# Shaping a nanobody interface against a DUF2023 protein

The target is a DUF2023 family protein from Bacteroides, and the sequence used here may be one domain of it. The binding site spans strand residues, parts of nearby helices and adjoining loops.

Target sequence: MGNGGNIPGEVKIFMNHLYEFKKGVRNMVLYTVKREHEGFMTQRLENQDISYIIQEVGETKINLFFGKPECLEAIRHMILRPLNQLTPEEDFILGAMLGYDICQQCKRYCGKRRA

Starting design, a 121-residue nanobody (VHH): QVQLQESGGGLVQPGGSLRLSCAASGFISSIADQYWVRQAPGEGREWVSTINWDGSTTYYADSVEGRFTIARDNVKNTLYLLMDSLKSDDTAVYYCARLERIGPRNLRVYWGQGTQVTVSS

Computed backbone of the complex, before any changes:
């Protein structure tokens, strides 16, 4: 079975995130996804000895953070609250750690400061 | 799963004291960092205090240090925040949070529904 069958799009996105992490493109990943996929994703991470943190988002979704232990340790304070309640500075730091486009992160930061 | 329920909030005069409780139920590990955070009207959530997983170390935000004490009772699975010398600036909804160890390298965040503390002169 080389083709994988009917894999949900959300699982395909997770697998791409995992590949990017394993290739060293990113040191930490955040993936917001329906809670129904939690078991599959966490089992896959555990099997590969990859650290993760799960944060609930409402009743139906989770934020899955996975990555190097030192990166996860650095964000422990931020994840104790909903991510939309981070300060502009914390939001910028998180985006930079996740490897998001720096120009877009700067634009987002400047926008939050003008509000 | 873990459920957290805060209690002990209420109306108090400046200089007064309150004790908040956070009861944890469900599947609870023996190793978790536990936290109090608060949210004032119109503001984001502010970290207040932490007790680390083995209970050996406590941390406090500068705004509450010396006035608040975090404590826990592992027999009752209850986290406490003892608040003394309350000021109007302490008015907020207080939430407990628990960073639960669910495997050797794996954590899950839980938080409660909140309890209102109002300090009015």
């Amino acid at each position: 079975m080389g083709n994988g069958g009917n894999i949900p799009g959300e699982v395909k996105i997770f697998m791409n995130h995992l590949y990017e992490f394993k290739k060293g493109v990113r040191n930490m990943v955040l993936y917001t996804v329906k809670r129904e996929h939690e078991g599959f994703m966490t089992q896959r991470l555990e099997n590969q000895d990859i650290s993760y943190i799960i944060q609930e988002v409402g009743e139906t979704k989770i934020n899955l953070f996975f990555g190097k232990p030192e990166c996860l340790e650095a964000i422990r304070h931020m994840i104790l609250r909903p991510l939309n309640q981070l300060t502009p500075e914390e939001d910028f730091i998180l985006g930079a750690m996740l490897g998001y486009d720096i120009c877009q992160q700067c634009k987002r930061y400047c926008g939050k400061r003008r509000a | 799963q873990v459920q957290l329920q805060e209690s002990g909030g209420g109306l108090v005069q400046p200089g007064g004291s309150l004790r908040l409780s956070c009861a944890a139920s469900g599947f609870i590990s023996s190793i978790a960092d536990q936290y109090w955070v608060r949210q004032a009207p119109g503001e984001g959530r502010e970290w207040v205090s932490t007790i680390n997983w083995d209970g050996s170390t406590t941390y406090y935000a500068d705004s509450v240090e010396g006035r608040f004490t975090i404590a826990r009772d592992n027999v009752k699975n209850t986290l406490y925040l003892l608040m003394d010398s309350l000021k109007s600036d302490d008015t907020a909804v207080y939430y407990c949070a628990r960073l639960e160890r669910i495997g050797p390298r794996n954590l899950r965040v839980y938080w409660g529904q909140g309890t209102q503390v109002t300090v009015s002169s």

No experiment stands behind the structures or binding outcomes that follow; all are computed predictions. Residues are numbered sequentially along each chain, not by an antibody scheme. Each round mutates the template, the best design so far, and compares the variant with it.

In the starting model, the nanobody's CDR3 pairs its backbone with target strand residues Y52 and I54. CDR1 faces the target helix bearing R76 and L80, while framework residues R45 and W111 meet the target loop at R81 and P82.

## The charged flanks of CDR3 and the CDR1 contact

Round 1 makes the mutation R108L. Set against the template, the variant is predicted to bind more weakly. Binder R108 forms salt bridges with target E38 and E56 and rests against I54, although it also lies near the like-charged target R35. Leucine removes that possible repulsion but cannot pair with the glutamates, and the variant has no reliably modelled pose. The salt bridges appear to be worth more than the repulsion costs.

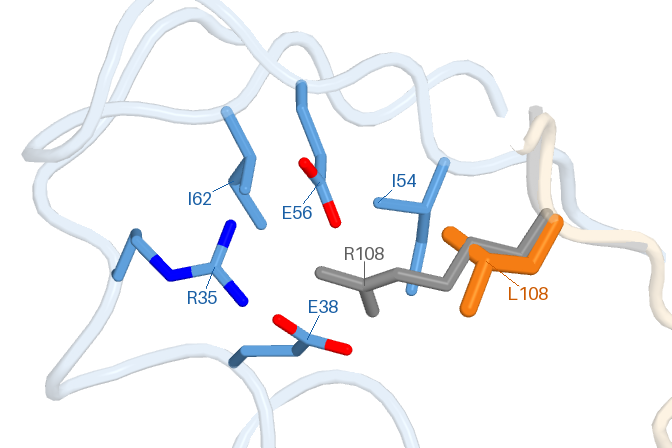
R108L, with the old side chain in gray, the new one in orange, and target R35, E38, I54, E56 and I62 in blue. In every panel, a dashed line is a polar contact in that particular model; the text goes by what most predictions agree on, which may be fewer bonds.

Round 2 tests R105E, and predicted binding to the target is reduced. In the template, this CDR3 arginine lies against target loop residues D49 and S51 and forms a salt bridge with D49. The variant's placement is uncertain, but a glutamate here would plausibly turn attraction into repulsion.

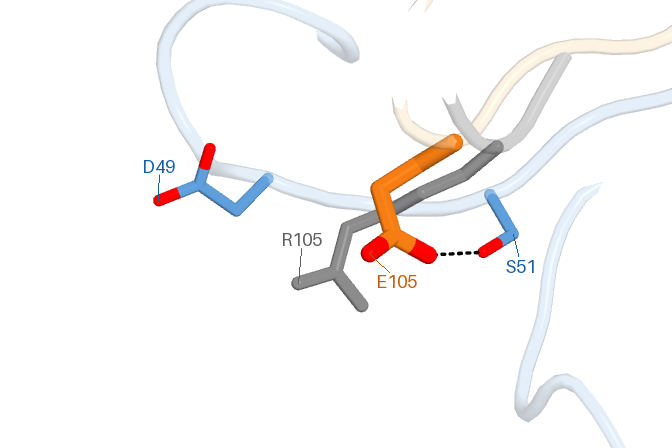
R105E beside target D49 and S51.

Round 3 introduces D33W in CDR1, which lowers the computed affinity. Binder D33 forms a salt bridge with R76 on the target helix. Tryptophan is uncharged and much larger, and without a dependable model of the complex, the loss of charge cannot be separated from the gain in bulk.

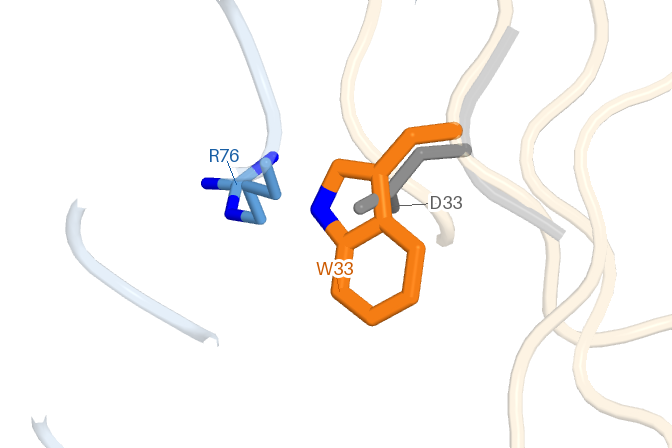
D33W beside target R76.

Round 4 combines L107V+R108H, and the variant is predicted to bind less tightly than the template. Binder L107 makes backbone hydrogen bonds with target Y52 and I54 and contacts I53. Valine could in principle keep the backbone bonds, whereas the shorter, mostly neutral histidine seems a poor partner for target E38 and E56. The binding mode is unresolved, however, and neither mutation can be blamed alone.

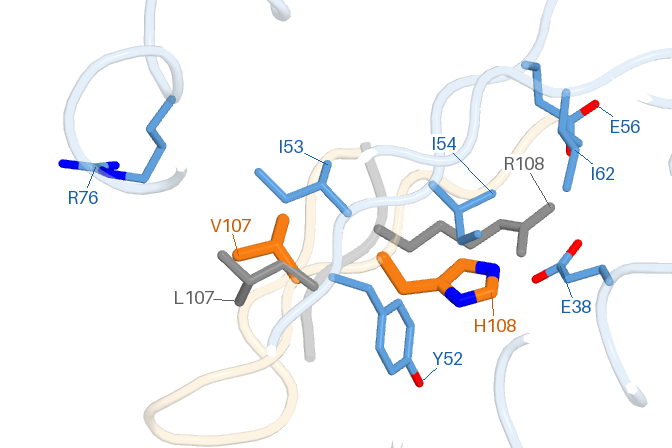
L107V+R108H among target E38, Y52, I53, I54 and E56.

Round 5 makes Y35F, after which modelled binding is reduced. Binder Y35, in CDR1, sits against target L80. Phenylalanine retains the ring and lacks only the hydroxyl, yet the variant cannot be placed with confidence. The L80 contact alone does not explain this result.

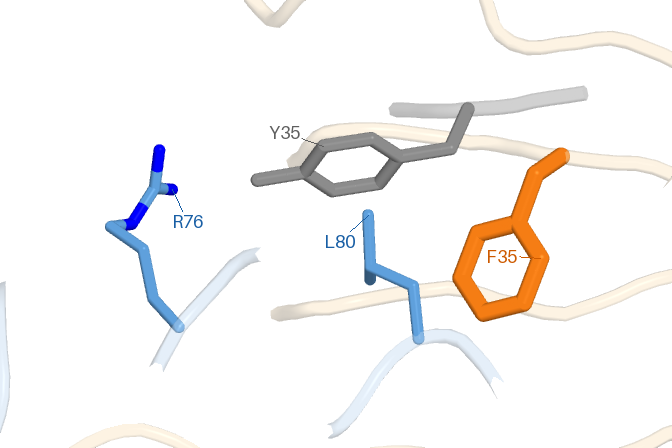
Y35F near target R76 and L80.

## Along the target strand

Round 6 applies N106D+Y110F, a pair that lowers predicted affinity. Binder N106 lies against target Y52 and hydrogen-bonds to its backbone, while binder Y110 only grazes target E56. Aspartate lacks asparagine's side-chain donor and would bring a negative charge near target E46. That is a possible cause, but no reliable pose emerges and the two mutations are not tested separately.

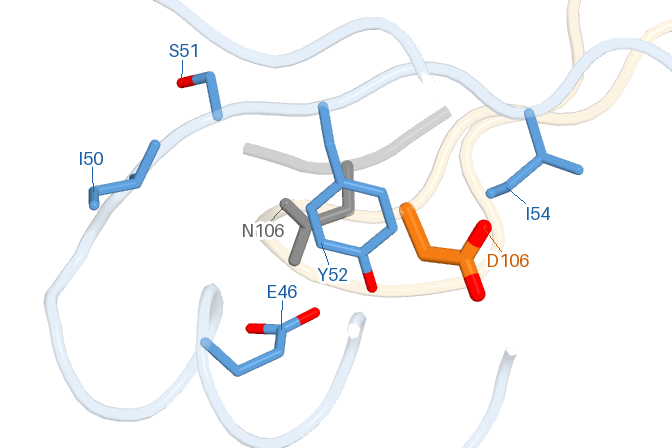
N106D with target E46, I50, S51, Y52 and I54.

Round 7 tests R108I, and this variant is expected to bind more weakly than the template. Isoleucine might suit the hydrophobic target I54, but it offers nothing to E38 and E56, and the complex is again poorly defined. Together with R108L, this suggests that a nonpolar side chain cannot stand in for the arginine's charge and reach.

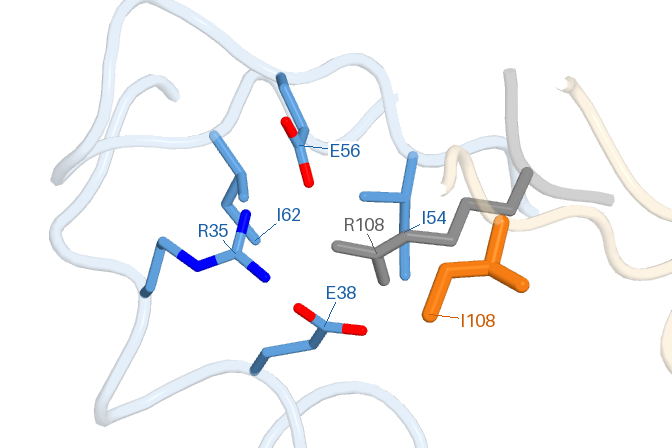
R108I among target R35, E38, I54, E56 and I62.

Round 8 introduces N106Y, and predicted binding is essentially unchanged. The tyrosine keeps contact with target Y52 and reaches E46, but gives up the asparagine's hydrogen bond. Next door, binder R105 gains a backbone hydrogen bond with target Y52. The gains and the loss seem to balance, and the starting design remains the template.

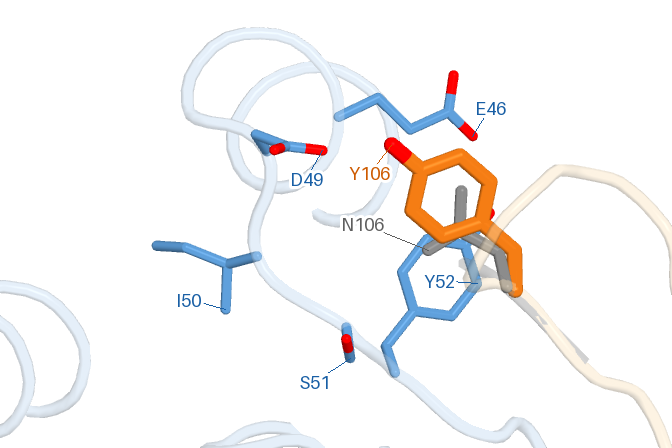
N106Y with target E46, D49, I50, S51 and Y52.

Round 9 combines R105K+V109Y, which raises the computed affinity. Binder K105 keeps the salt bridge with target D49 and the contact with S51, and adds a backbone hydrogen bond with Y52. At position 109, valine pairs with the backbone of target I54 and touches I79. Tyrosine preserves both interactions, extends to I53 and L80, and hydrogen-bonds to the backbone of R76. A ring tipped with a hydroxyl appears well suited to bridging the target's strand and helix.

Binder N106 loses its hydrogen bond to target Y52, and binder W111 its contact with target R81. This round alone cannot divide the credit between the mutations. Both are carried forward in the new template.

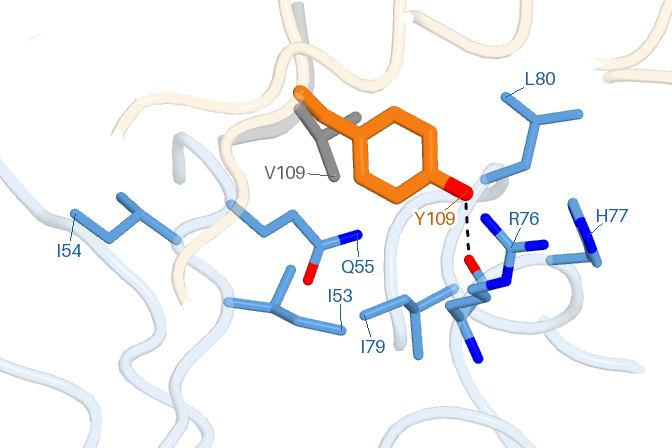
V109Y among target I53, I54, R76, I79 and L80.

## The helix face and the CDR3 loop

Round 10 makes Y35S, and the variant is predicted to bind more weakly than the new template. Binder Y35 now lies against target H77 and L80 and hydrogen-bonds to H77, whereas serine only brushes L80. Binder Y109 also loses its bond to the target R76 backbone, while gaining contact with Q55. A hydroxyl on so short a side chain probably cannot reach far enough to replace tyrosine.

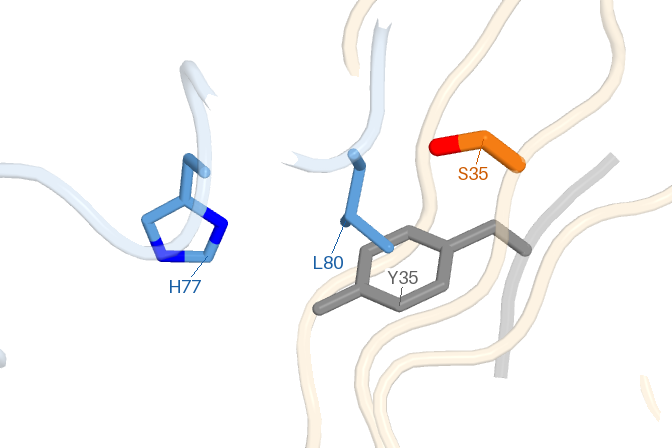
Y35S beside target H77 and L80.

Round 11 tests D33Q+K105N, and modelled binding is greatly reduced. In the template, binder D33 pairs with target R76 and touches H77, while binder K105 pairs with target D49. Neutral amides can form neither salt bridge, and the variant has no trustworthy pose. Removing charge pairs from separate parts of the interface may account for the large drop, though each mutation's share is unknown.

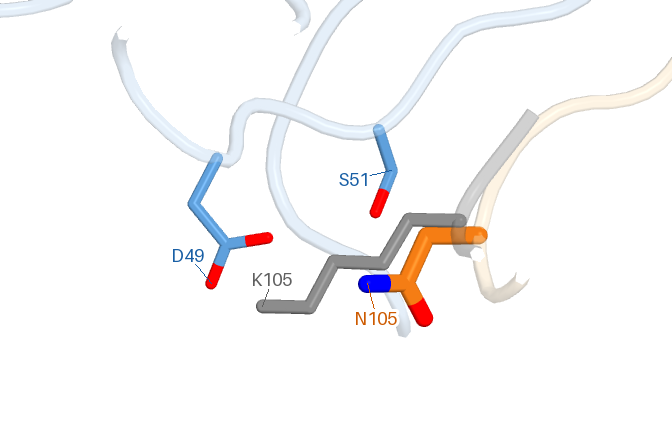
K105N beside target D49 and S51.

Round 12 introduces G103S, which lowers predicted affinity. Binder G103 has no consistent contact with the target, and the serine variant cannot be positioned reliably, so contacts offer no explanation. Glycine may permit a CDR3 shape that serine disfavors.

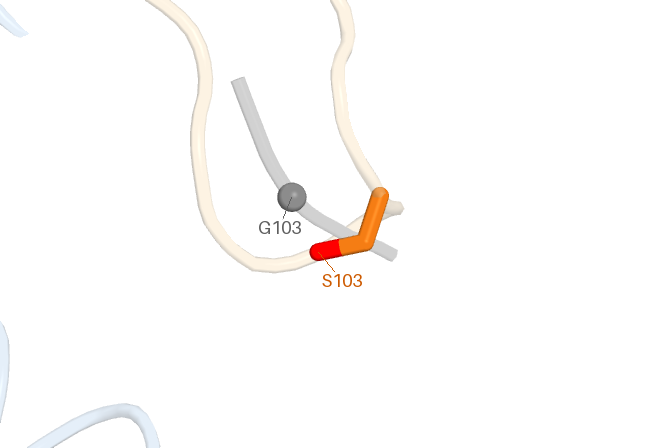
G103S, with no target residue close enough to be drawn.

Round 13 makes K105S, giving a variant expected to bind less tightly than the template. Serine could in principle retain the backbone bond with target Y52, but it lacks the charge that pairs with D49 and the long chain that lies along D49 and S51. Although the variant's pose is uncertain, this single change suggests that the side chain at 105 matters in its own right.

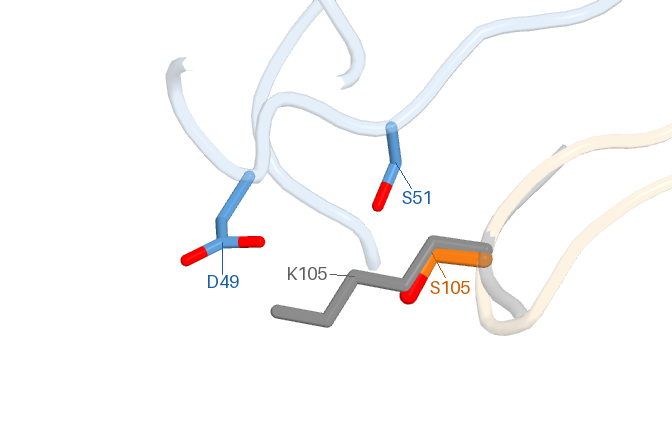
K105S beside target D49 and S51.

Round 14 applies R108L to the current template, and predicted binding is sharply reduced. Leucine again forfeits the salt bridges with target E38 and E56, and no well-defined complex results. The contacts added by binder K105 and Y109 apparently do not make the arginine dispensable.

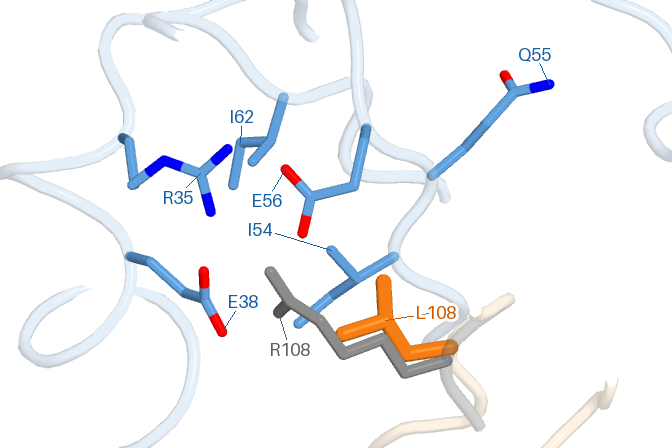
R108L, with the variant laid onto the earlier design's pose, among target R35, E38, I54, Q55, E56 and I62.

## The strand pairing and its neighbors

Round 15 tests L107K, which raises the modelled affinity. Lysine keeps the backbone hydrogen bonds with target Y52 and I54 but loses leucine's contact with I53. The gains lie elsewhere: binder Y35 now hydrogen-bonds to target R76, and binder T50, in CDR2, to target H77. Since the lysine makes no new target contact itself, the benefit may be indirect, perhaps a small shift in how the nanobody sits against the helix. L107K joins R105K+V109Y in the template.

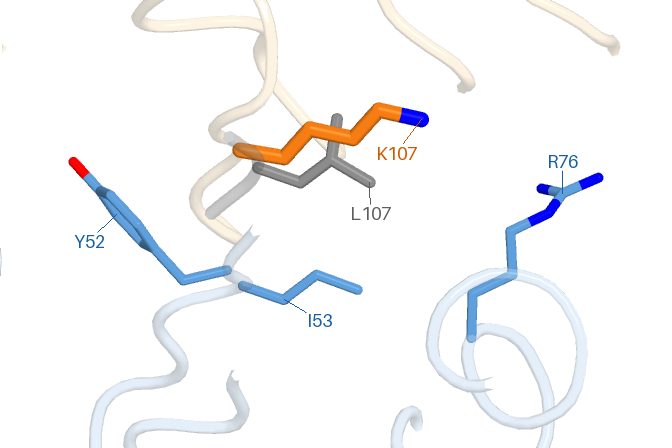
L107K with target Y52, I53 and R76.

Round 16 makes K105R, restoring the starting residue, and the variant is predicted to bind more weakly than the template. Arginine keeps the salt bridge with target D49 and the contact with S51, but the backbone hydrogen bond with Y52 disappears. Positive charge thus seems to be only part of the requirement. In this setting, the slimmer lysine may let the backbone settle against the target strand.

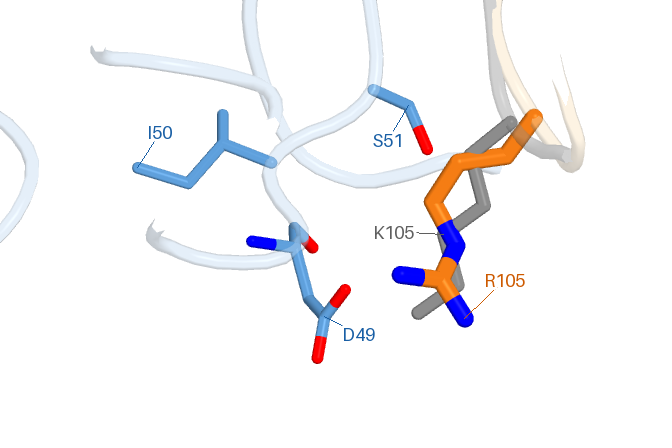
K105R beside target D49, I50 and S51.

Round 17 combines Y35Q+K105H, after which computed binding is greatly reduced. Binder Y35 hydrogen-bonds to target R76 and covers H77 and L80, and glutamine has no ring to offer that surface. Histidine is shorter than lysine and usually uncharged, so it is probably a poorer partner for target D49. The complex cannot be modelled with confidence, and the loss cannot be assigned to either mutation alone.

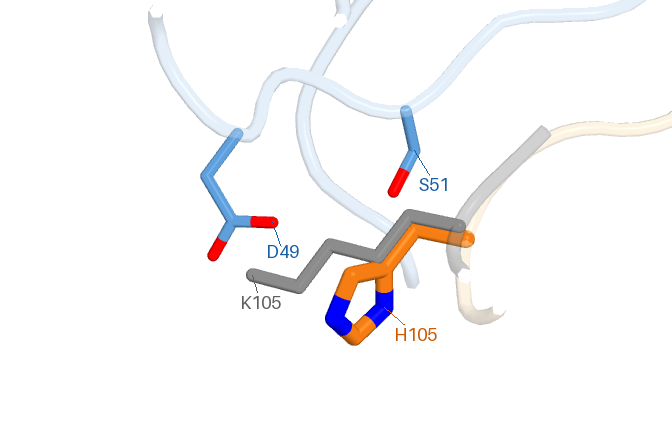
K105H beside target D49 and S51.

Round 18 introduces Y109V, another return to a starting residue, which lowers predicted affinity. Valine holds the backbone pairing with target I54 and touches I79 and L80, but loses I53 and the hydrogen bond to the R76 backbone. Farther away, binder R45 loses its interactions with target P82 and Q85, and binder L99 its contact with target R76. Read with round 16, this indicates that each mutation from round 9 contributes in the current template.

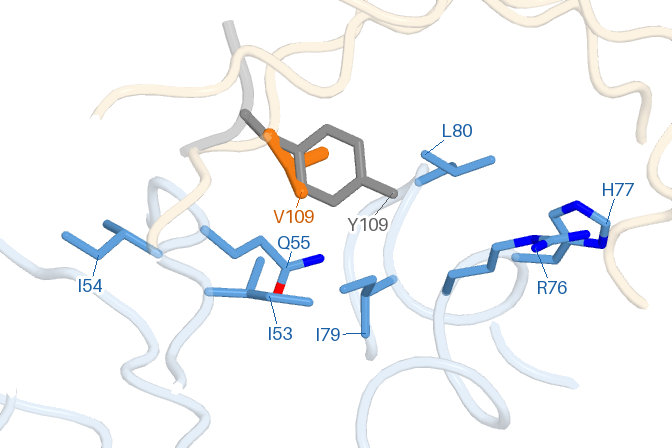
Y109V among target I53, I54, R76, I79 and L80.

Round 19 makes N106G, and the variant is predicted to bind far more tightly than the template. At this stage binder N106 merely rests against target Y52. Glycine gives up that contact and hydrogen-bonds through its backbone to target E46. Binder K105 gains its own backbone hydrogen bond to E46, along with contacts to target E46 and I50.

Because tyrosine is tolerated here in round 8, relief of crowding seems an incomplete explanation. More likely, glycine's conformational freedom lets the loop turn its backbone amides toward the glutamate. N106G is carried forward.

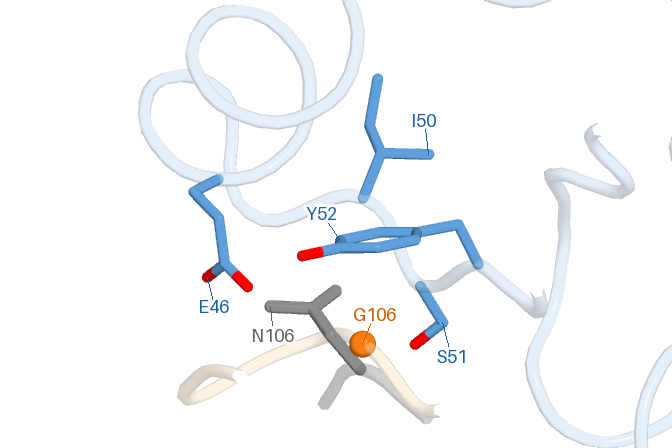
N106G with target E46, I50, S51 and Y52.

## The whole interface

The best design of the series carries R105K+N106G+L107K+V109Y, all in CDR3. It is predicted to bind far better than the starting design, and its interface is modelled with confidence.

Final sequence: QVQLQESGGGLVQPGGSLRLSCAASGFISSIADQYWVRQAPGEGREWVSTINWDGSTTYYADSVEGRFTIARDNVKNTLYLLMDSLKSDDTAVYYCARLERIGPKGKRYYWGQGTQVTVSS

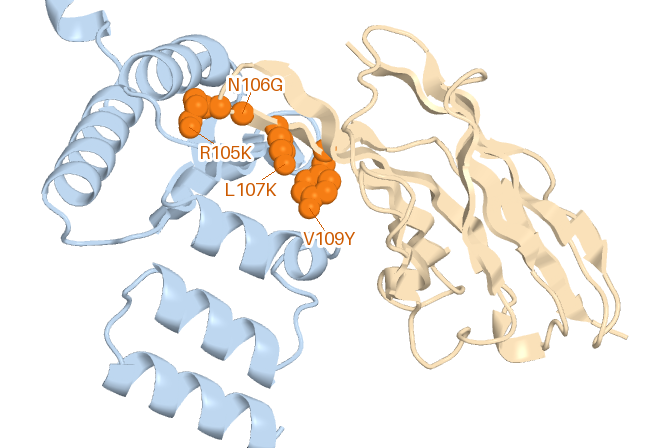
The final complex, with the target in pale blue, the binder in pale orange, and side chains that differ from the start as orange spheres.

Against this target, the predictions favor a CDR3 that pairs its backbone with target Y52 and I54 through binder positions 105, 107 and 109. Lysine is preferred at 105, where it also pairs with target D49, and glycine at 106, where the backbone meets target E46. Lysine outranks leucine at 107, although the reason appears indirect. Position 108 calls for arginine to engage target E38 and E56, and position 109 for tyrosine to span target I53, I79 and L80 and reach the backbone of R76.

On the helix face, the predictions favor keeping binder D33 opposite target R76, and binder Y35, with both its ring and its hydroxyl, against target R76, H77 and L80. Binder R45, W47, T50, N52, L99, I102 and W111 complete the modelled interface, but their preferences are untested.

The changes to avoid, by the same predictions, are those that remove or reverse the charges at binder positions 33, 105 and 108, trim the tyrosines at 35 and 109, or put serine in place of G103.